# Nanobody variants against a Lactobacillales sugar phosphotransferase

The target is protein-N(Pi)-phosphohistidine--sugar phosphotransferase from Lactobacillales.

Target sequence: MPARILVACGNGIATSTVVASKIRSFMEDKGLPVDTTQTKLMEVPGKVEGFDLLVTTGEFDGKTHGVPYVKGMPILTGIGADNTFNEIYKIIKEKEG

Starting nanobody, numbered sequentially: EVQLVESGGGVVQPGGSLRLSCAASGFTVENAFLYWYRQAAGIERELIASIVFEDITAYVKSVKGRFTISRDNSENTMYLQMNSLRAEDTGLYYCAKLKSEDGFLNPRNHLDLLYWGQGTLVTVSS

Computed backbone of the complex, before any changes:
């Protein structure tokens, strides 16, 4: 079963769509395809439970209910992206066990 | 055919300013993912600034606050305004465009995912 990643943005759906697409492409290239779901930052506390990872663009200070959290802006801009992708891979790989 | 042509490099004293230009053809700059890289002698090319859709920008720590990336859609040109230049900023400056917006940048294959200009030389010297 693919891991499920919640992608949330405060500044509109286009940013989270791009970030989600790049995460799926990276994980496919690594042989660990994932499913992504997009939501608004304000909806995250009500939706995040049951996901394997939360990725946001922008600041998020709400409850994650124990779900790991990665800041996704570097994925969009490219600066710091390799560290961010590697962190995502490590979290998802550990859940595959 | 995608082409990128840098200009505006030159010799400048420390503390000085330069504006680099990257004239684009074969695509429009407005929605492109665009980057400035630099390469000092004996060092690999370094990503230093990006501008992506909706004009979201980012910079590496060493240039943040001194350099500004921008684009002018009417001129189909990207710019790098470089202020407070230091000797360490000496190098060959390249503009680059991501080949596919579905792609991603990482160290393993990012060079193959970009169209490149030929570079413009910036020398910061007393």
């Amino acid at each position: 079963m693919p891991a499920r990643i919640l992608v949330a943005c405060g500044n509109g759906i286009a940013t989270s769509t791009v970030v989600a697409s790049k995460i799926r492409s990276f994980m496919e290239d690594k042989g660990l395809p994932v499913d992504t779901t997009q939501t608004k930052l304000m909806e995250v506390p009500g939706k995040v439970e049951g996901f394997d990872l939360l990725v946001t663009t922008g600041e998020f200070d709400g409850k994650t209910h124990g779900v790991p959290y990665v800041k996704g802006m570097p994925i969009l801009t490219g600066i710091g992206a390799d560290n961010t992708f590697n962190e995502i891979y490590k979290i998802i790989k550990e859940k595959e066990g | 055919e995608v082409q990128l042509v840098e200009s505006g490099g030159g010799v400048v004293q420390p503390g000085g300013s330069l504006r680099l230009s990257c004239a684009a053809s074969g695509f429009t700059v407005e929605n492109a993912f665009l980057y400035w890289y630099r390469q000092a002698a004996g060092i690999e090319r370094e990503l230093i600034a990006s501008i992506v859709f909706e004009d979201i920008t980012a910079y590496v720590k060493s240039v943040k606050g001194r350099f500004t990336i921008s684009r002018d859609n009417s001129e189909n040109t990207m710019y790098l305004q470089m202020n407070s230049l230091r000797a360490e900023d000496t190098g060959l400056y390249y503009c680059a465009k991501l080949k596919s917006e579905d792609g991603f940048l990482n160290p393993r294959n990012h060079l193959d995912l970009l169209y490149w200009g030929q570079g413009t030389l910036v020398t910061v010297s007393s």

All structures and binding outcomes here are predictions, with no experimental measurements behind them.

## E101G and N106K

For binding to the target, E101G with N106K is predicted to be detrimental. In the starting CDR3, the Glu101 backbone hydrogen-bonds to target Lys22, and Asn106 grazes target Asp82. The candidate cannot be placed reliably on the target, so contacts offer no explanation. The starting sequence remains the working design.

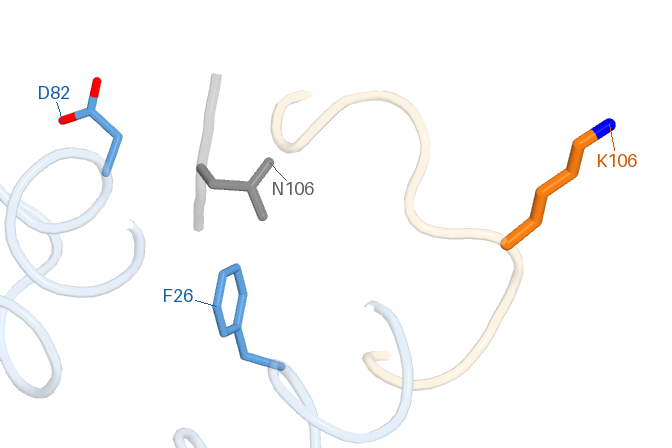
N106K overlaid on the earlier pose, with the old side chain gray, the new one orange, and target Phe26 and Asp82 blue. Dashes in these pictures mark polar contacts in a single prediction; the description keeps to bonds found in a majority of the models.

## S50H and L105Y

After S50H and L105Y, predicted affinity is much lower. Ser50 in CDR2 originally hydrogen-bonds to the backbone of target Thr77, while Leu105 in CDR3 skims target Gly78, Ala81 and Phe85. Both replacements add bulk, but no dependable complex shows whether either causes crowding.

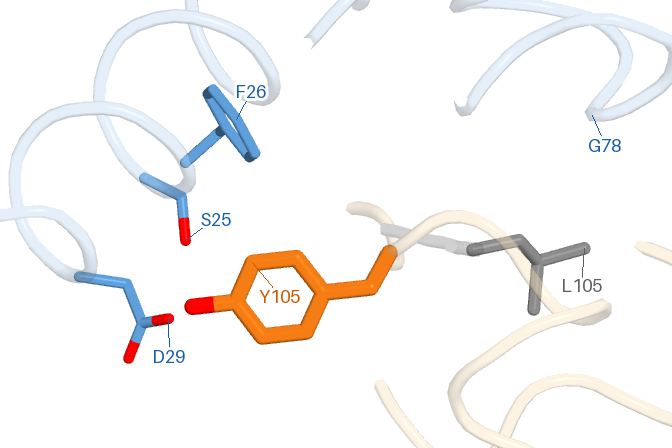
L105Y overlaid on the earlier pose, with target Ser25, Phe26, Asp29 and Gly78.

## I56D

I56D marks a steep decline in predicted affinity from the working design. Ile56 in CDR2 rests against target Leu76, whereas the candidate's placement is uncertain. A carboxylate probably suits this nonpolar neighbor poorly.

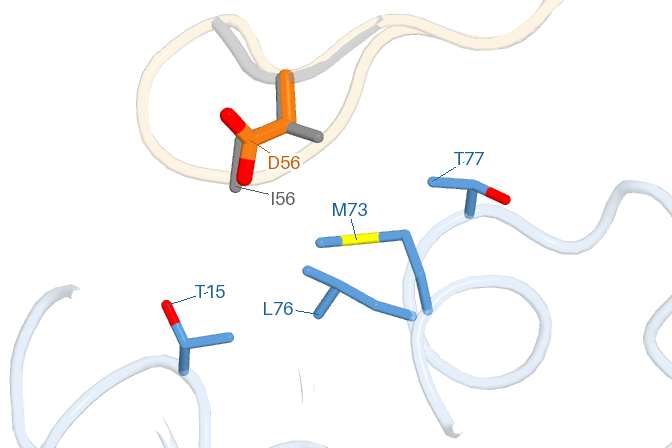
I56D overlaid on the earlier pose, with target Thr15, Met73, Leu76 and Thr77.

## S50N and N106K

For modelled binding, S50N with N106K is strongly detrimental. The pair replaces the serine bonded to target Thr77 and the asparagine near target Asp82. No reliable binding mode emerges, and the two effects cannot be separated.

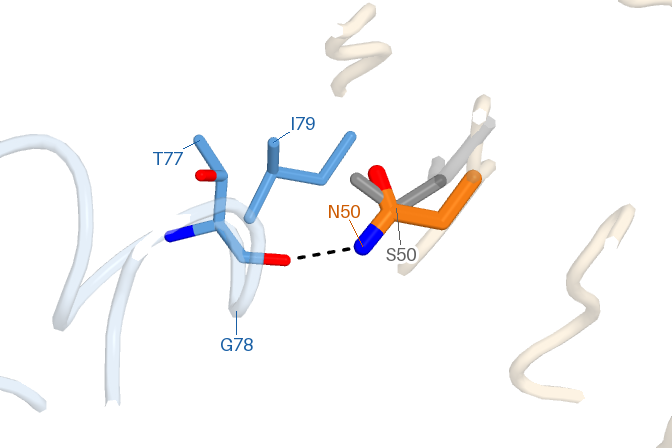
S50N with target Thr77, Gly78 and Ile79.

## Y35F and L105M

After Y35F and L105M, expected affinity is far lower. Tyr35 in CDR1 only brushes target Thr77, and binder Leu105 is similarly peripheral. These light contacts do not explain why the candidate lacks a well-defined pose.

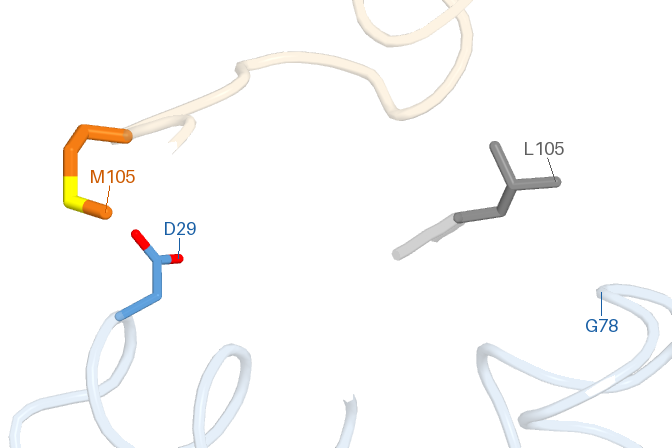
L105M overlaid on the earlier pose, with target Asp29 and Gly78.

## S50F and F53I

S50F with F53I brings a large decline in computed affinity. In the working CDR2, Ser50 bonds to target Thr77, and Phe53 covers target Ala14, Thr15, Val18 and Leu76. The new complex is too uncertain to implicate either change alone.

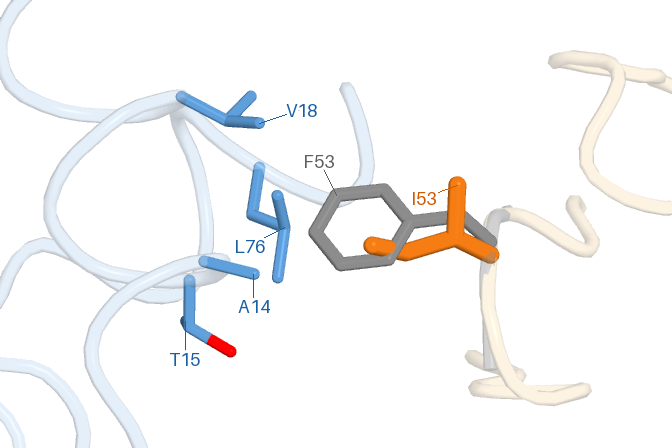
F53I overlaid on the earlier pose, with target Ala14, Thr15, Val18 and Leu76.

## D102F and P107S

For predicted binding, D102F with P107S is highly beneficial. In CDR3, Asp102 scarcely reaches target Ser21 and Ser25, whereas Phe102 lies against target Val18 and Ser21 and makes a backbone hydrogen bond to Ser21. Ser107 replaces proline's packing against target Asp82 with backbone and side-chain hydrogen bonds, neither of which proline can donate. Binder Val60 and Phe104 also gain contact with target Ile79 and Asp29, respectively. Either change may drive the gain, and both enter the working design.

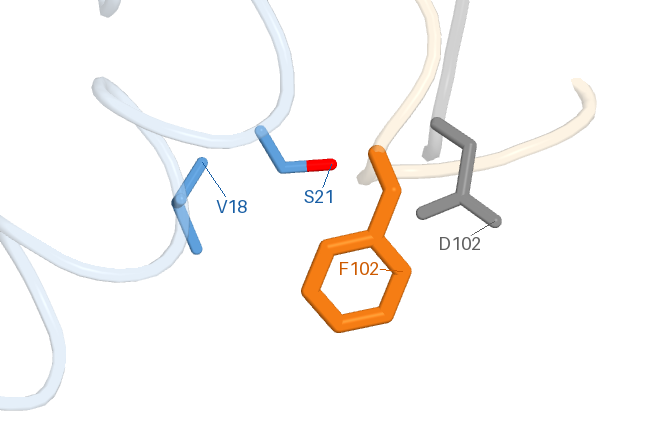
D102F with target Val18 and Ser21.

## F104S

After F104S, modelled affinity is much lower. Phe104 in CDR3 sits among target Lys22, Ser25, Phe26, Asp29 and Phe85, where serine keeps no stable contact. The binder shifts, gaining contacts with target Leu76 and Thr77 but losing the backbone bonds from its Glu101 and Gly103 to target Lys22. The ring appears to anchor the loop.

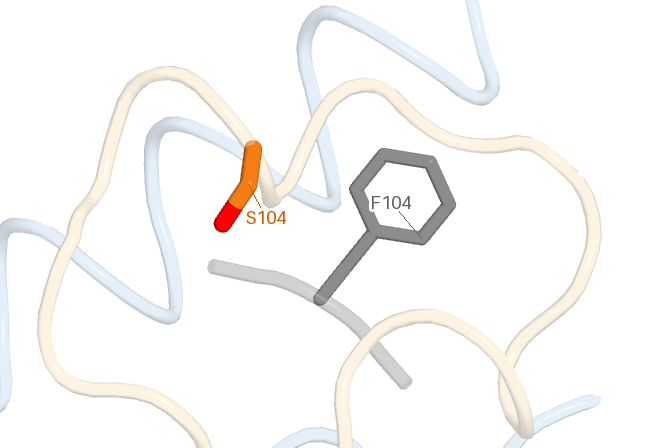
F104S, with the old binder overlaid on the new pose and no target residue near enough to draw.

## Y35L

Y35L registers a decline in predicted affinity from the working design. Leucine gives up tyrosine's light contact with target Thr77, and binder Val60 leaves target Ile79. The tyrosine may support the neighboring interface indirectly.

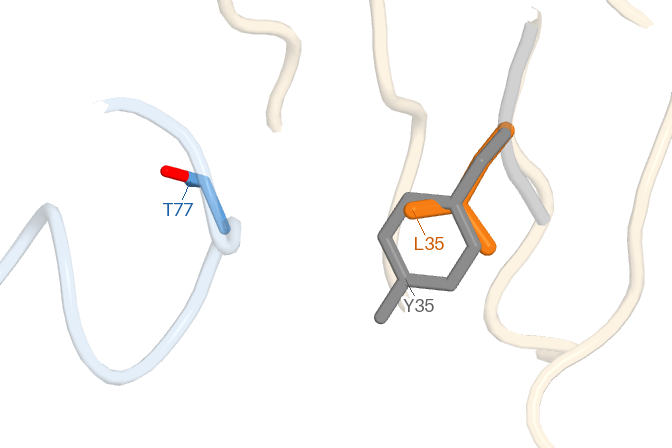
Y35L with target Thr77.

## L98Y

For computed binding, L98Y is strongly detrimental. Tyrosine at this CDR3 position presses against target Lys22, which leucine only grazes, and binder Ile56 reaches target Met73. However, the pose moves, and binder Glu101 and Gly103 lose their backbone bonds to target Lys22. The added packing seems to displace more useful interactions.

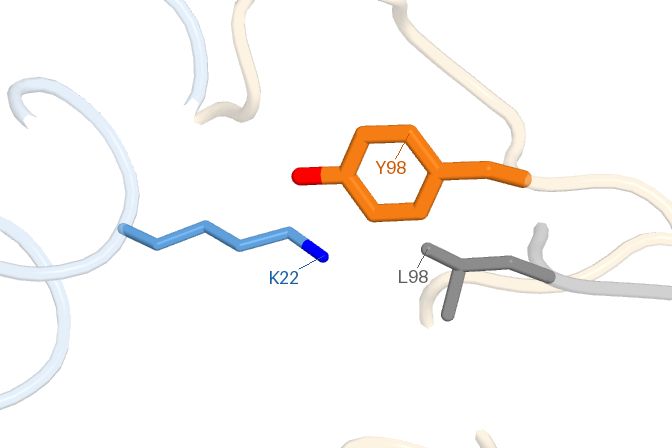
L98Y with target Lys22.

## F53Y and N106D

After F53Y and N106D, predicted affinity is far lower. Binder residue 53 trades target Ala14 and Thr15 for Asn11, Met73 and a hydrogen bond to the Thr57 backbone. Binder Asp106 loses asparagine's faint contacts with target Phe26 and Asp82. In the shifted pose, CDR3 forfeits its backbone bonds to target Lys22 and its packing against Phe26, which may outweigh the new contacts.

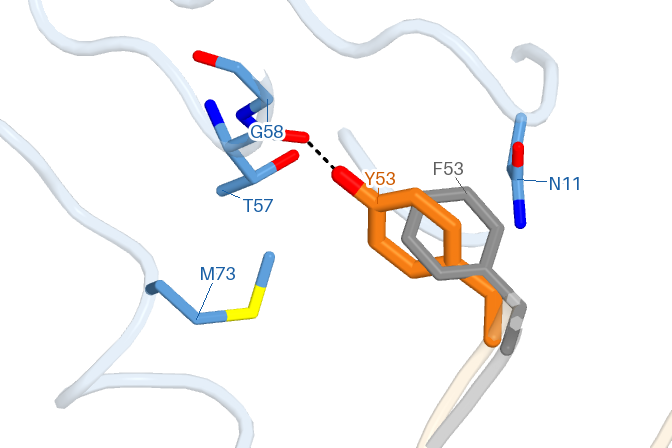
F53Y with target Asn11, Thr57, Gly58 and Met73, the old binder overlaid on the new pose.

## F104Y

F104Y gives an improvement in expected affinity over the working design. Tyrosine retains the ring's contacts with target Lys22, Ser25, Phe26, Asp29 and Phe85 and adds a hydrogen bond to Asp29. The hydroxyl probably helps by supplying a polar partner without sacrificing packing. The change is carried forward.

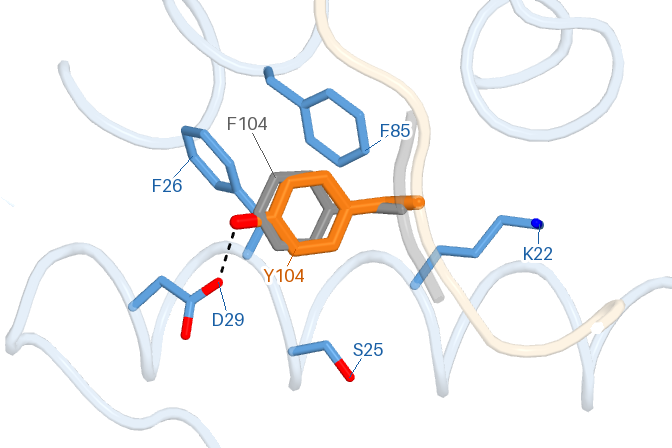
F104Y with target Lys22, Ser25, Phe26, Asp29 and Phe85.

## S50G and Y104F

For predicted binding, S50G with Y104F is severely detrimental. Glycine loses the hydrogen bond to target Thr77, and phenylalanine loses that to target Asp29. Binder Tyr35 picks up a bond to the Thr77 backbone, but binder Leu47 and Val60 release target Gly78 and Ile79, respectively. The loss exceeds the earlier gain from F104Y, suggesting that S50G contributes.

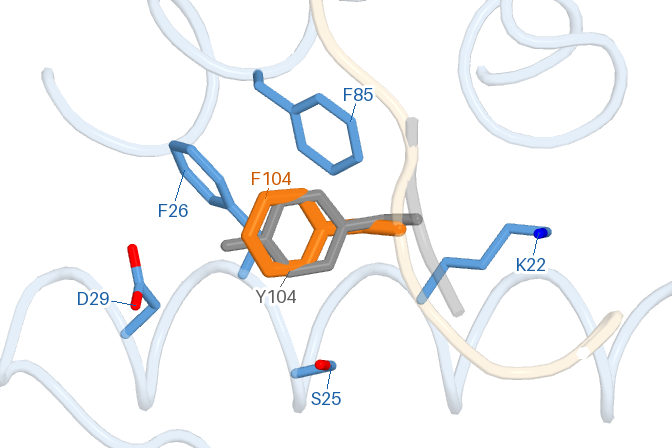
Y104F with target Lys22, Ser25, Phe26, Asp29 and Phe85.

## S50R

After S50R, computed affinity is much lower. Arginine replaces the serine bonded to the backbone of target Thr77, and no trustworthy pose results. Every tested replacement here accompanies a large loss, consistent with a need for both small size and a hydroxyl.

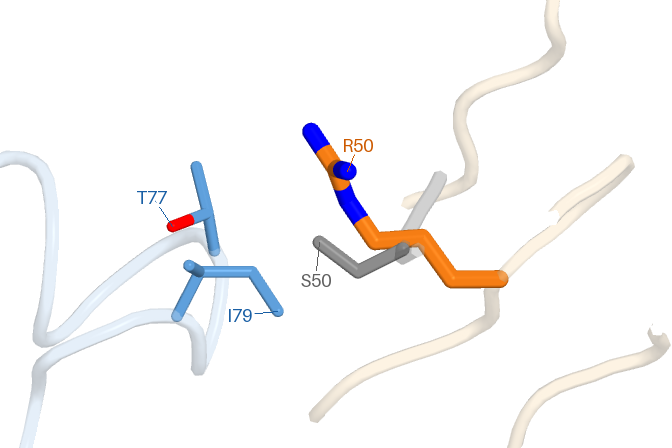
S50R with target Thr77 and Ile79.

## F33I

F33I shows a decline in modelled affinity from the working design. Phe33 in CDR1 contacts target Val18 and Leu76, whereas isoleucine merely brushes target Lys22. Binder Phe53 also loses target Thr15. The smaller side chain apparently cannot span this hydrophobic patch.

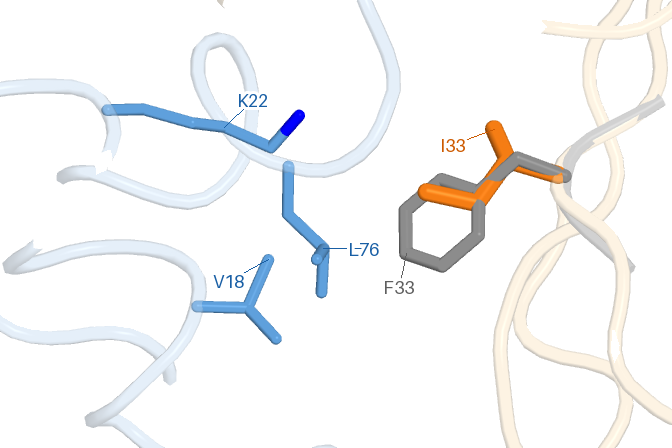
F33I with target Val18, Lys22 and Leu76.

## F53I and G103L

For binding, F53I with G103L is predicted to be beneficial. Binder Ile53 keeps target Thr15 and Leu76 but relinquishes Ala14 and Val18, while Leu103 in CDR3 preserves the backbone bond to target Lys22. Binder Glu54 now contacts target Asn11 and hydrogen-bonds to Thr15, which may explain the gain. Neither change is tested alone, and both join the working design.

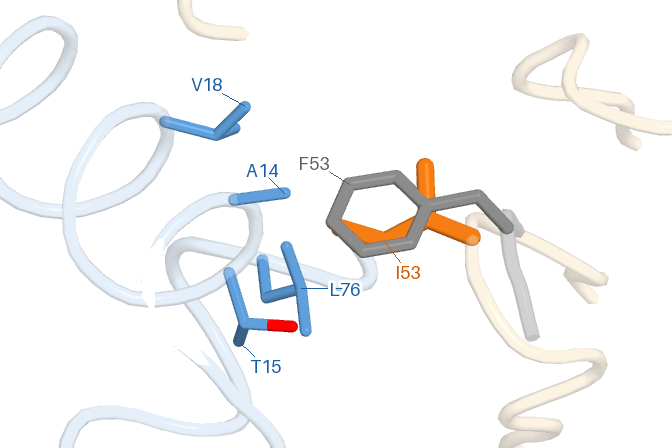
F53I with target Ala14, Thr15, Val18 and Leu76.

## S50H and Y104Q

After S50H and Y104Q, expected affinity is far lower. The candidate removes both the hydroxyl bonded to target Thr77 and the ring seated against target Phe26 and Phe85. Its placement is unreliable, and either loss could be responsible.

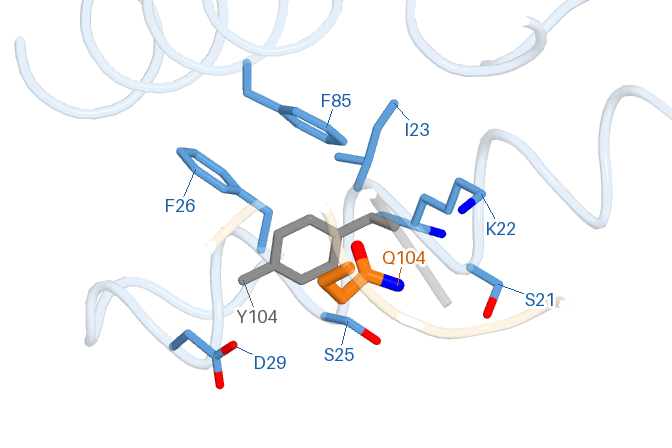
Y104Q with target residues including Lys22, Phe26, Asp29 and Phe85.

## F102W and Y104A

F102W with Y104A yields a decline in predicted affinity from the working design. Binder Trp102 contacts target Ser21 as phenylalanine does. Binder Ala104 retains target Lys22 and Phe85 but loses Ser25, Phe26 and Asp29, including the hydrogen bond. The missing ring is the likelier cause, although its effect is not isolated.

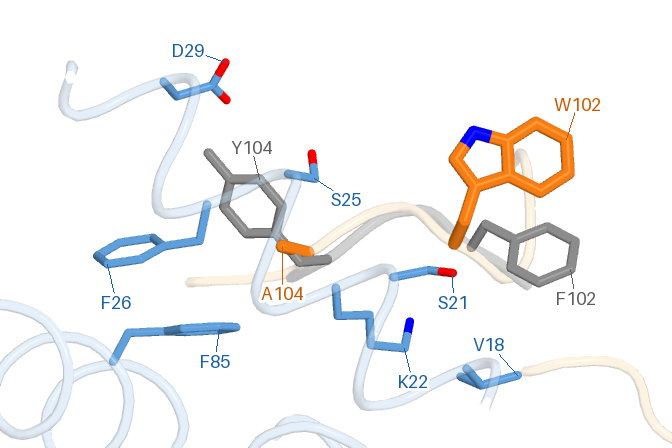
Y104A and F102W with target residues including Val18, Ser21, Phe26, Asp29 and Phe85.

## Final design and target preferences

The best design carries F53I, D102F, G103L, F104Y and P107S. It has a confidently modelled interface and is predicted to bind far better than the starting nanobody.

Final sequence: EVQLVESGGGVVQPGGSLRLSCAASGFTVENAFLYWYRQAAGIERELIASIVIEDITAYVKSVKGRFTISRDNSENTMYLQMNSLRAEDTGLYYCAKLKSEFLYLNSRNHLDLLYWGQGTLVTVSS

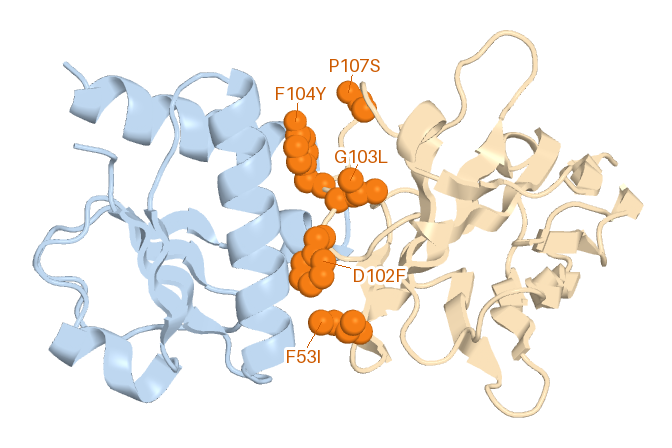
The final complex, with the target pale blue, the binder pale orange and the changed side chains as orange spheres.

In CDR3, the predictions favor an aromatic ring at 104 against target Phe26 and Phe85, preferably tyrosine, which also bonds to target Asp29. They favor Phe102 beside target Ser21 together with Ser107 bonding to target Asp82, and a loop position that preserves the backbone bonds from 101 and 103 to target Lys22.

Around target Leu76 to Ile79, they favor nonpolar packing from binder Phe33, Leu47, Val52, Ile53, Ile56 and Ala58, with the small Ser50 bonding to the target Thr77 backbone. Ile53 is supported only in combination with Leu103.

Binder changes to avoid include replacing Ser50 or Tyr35, placing aspartate at 56, removing the rings at 33 or 104, and adding tyrosine at 98. New contacts are not predicted to compensate when CDR3 loses its backbone bonds to target Lys22.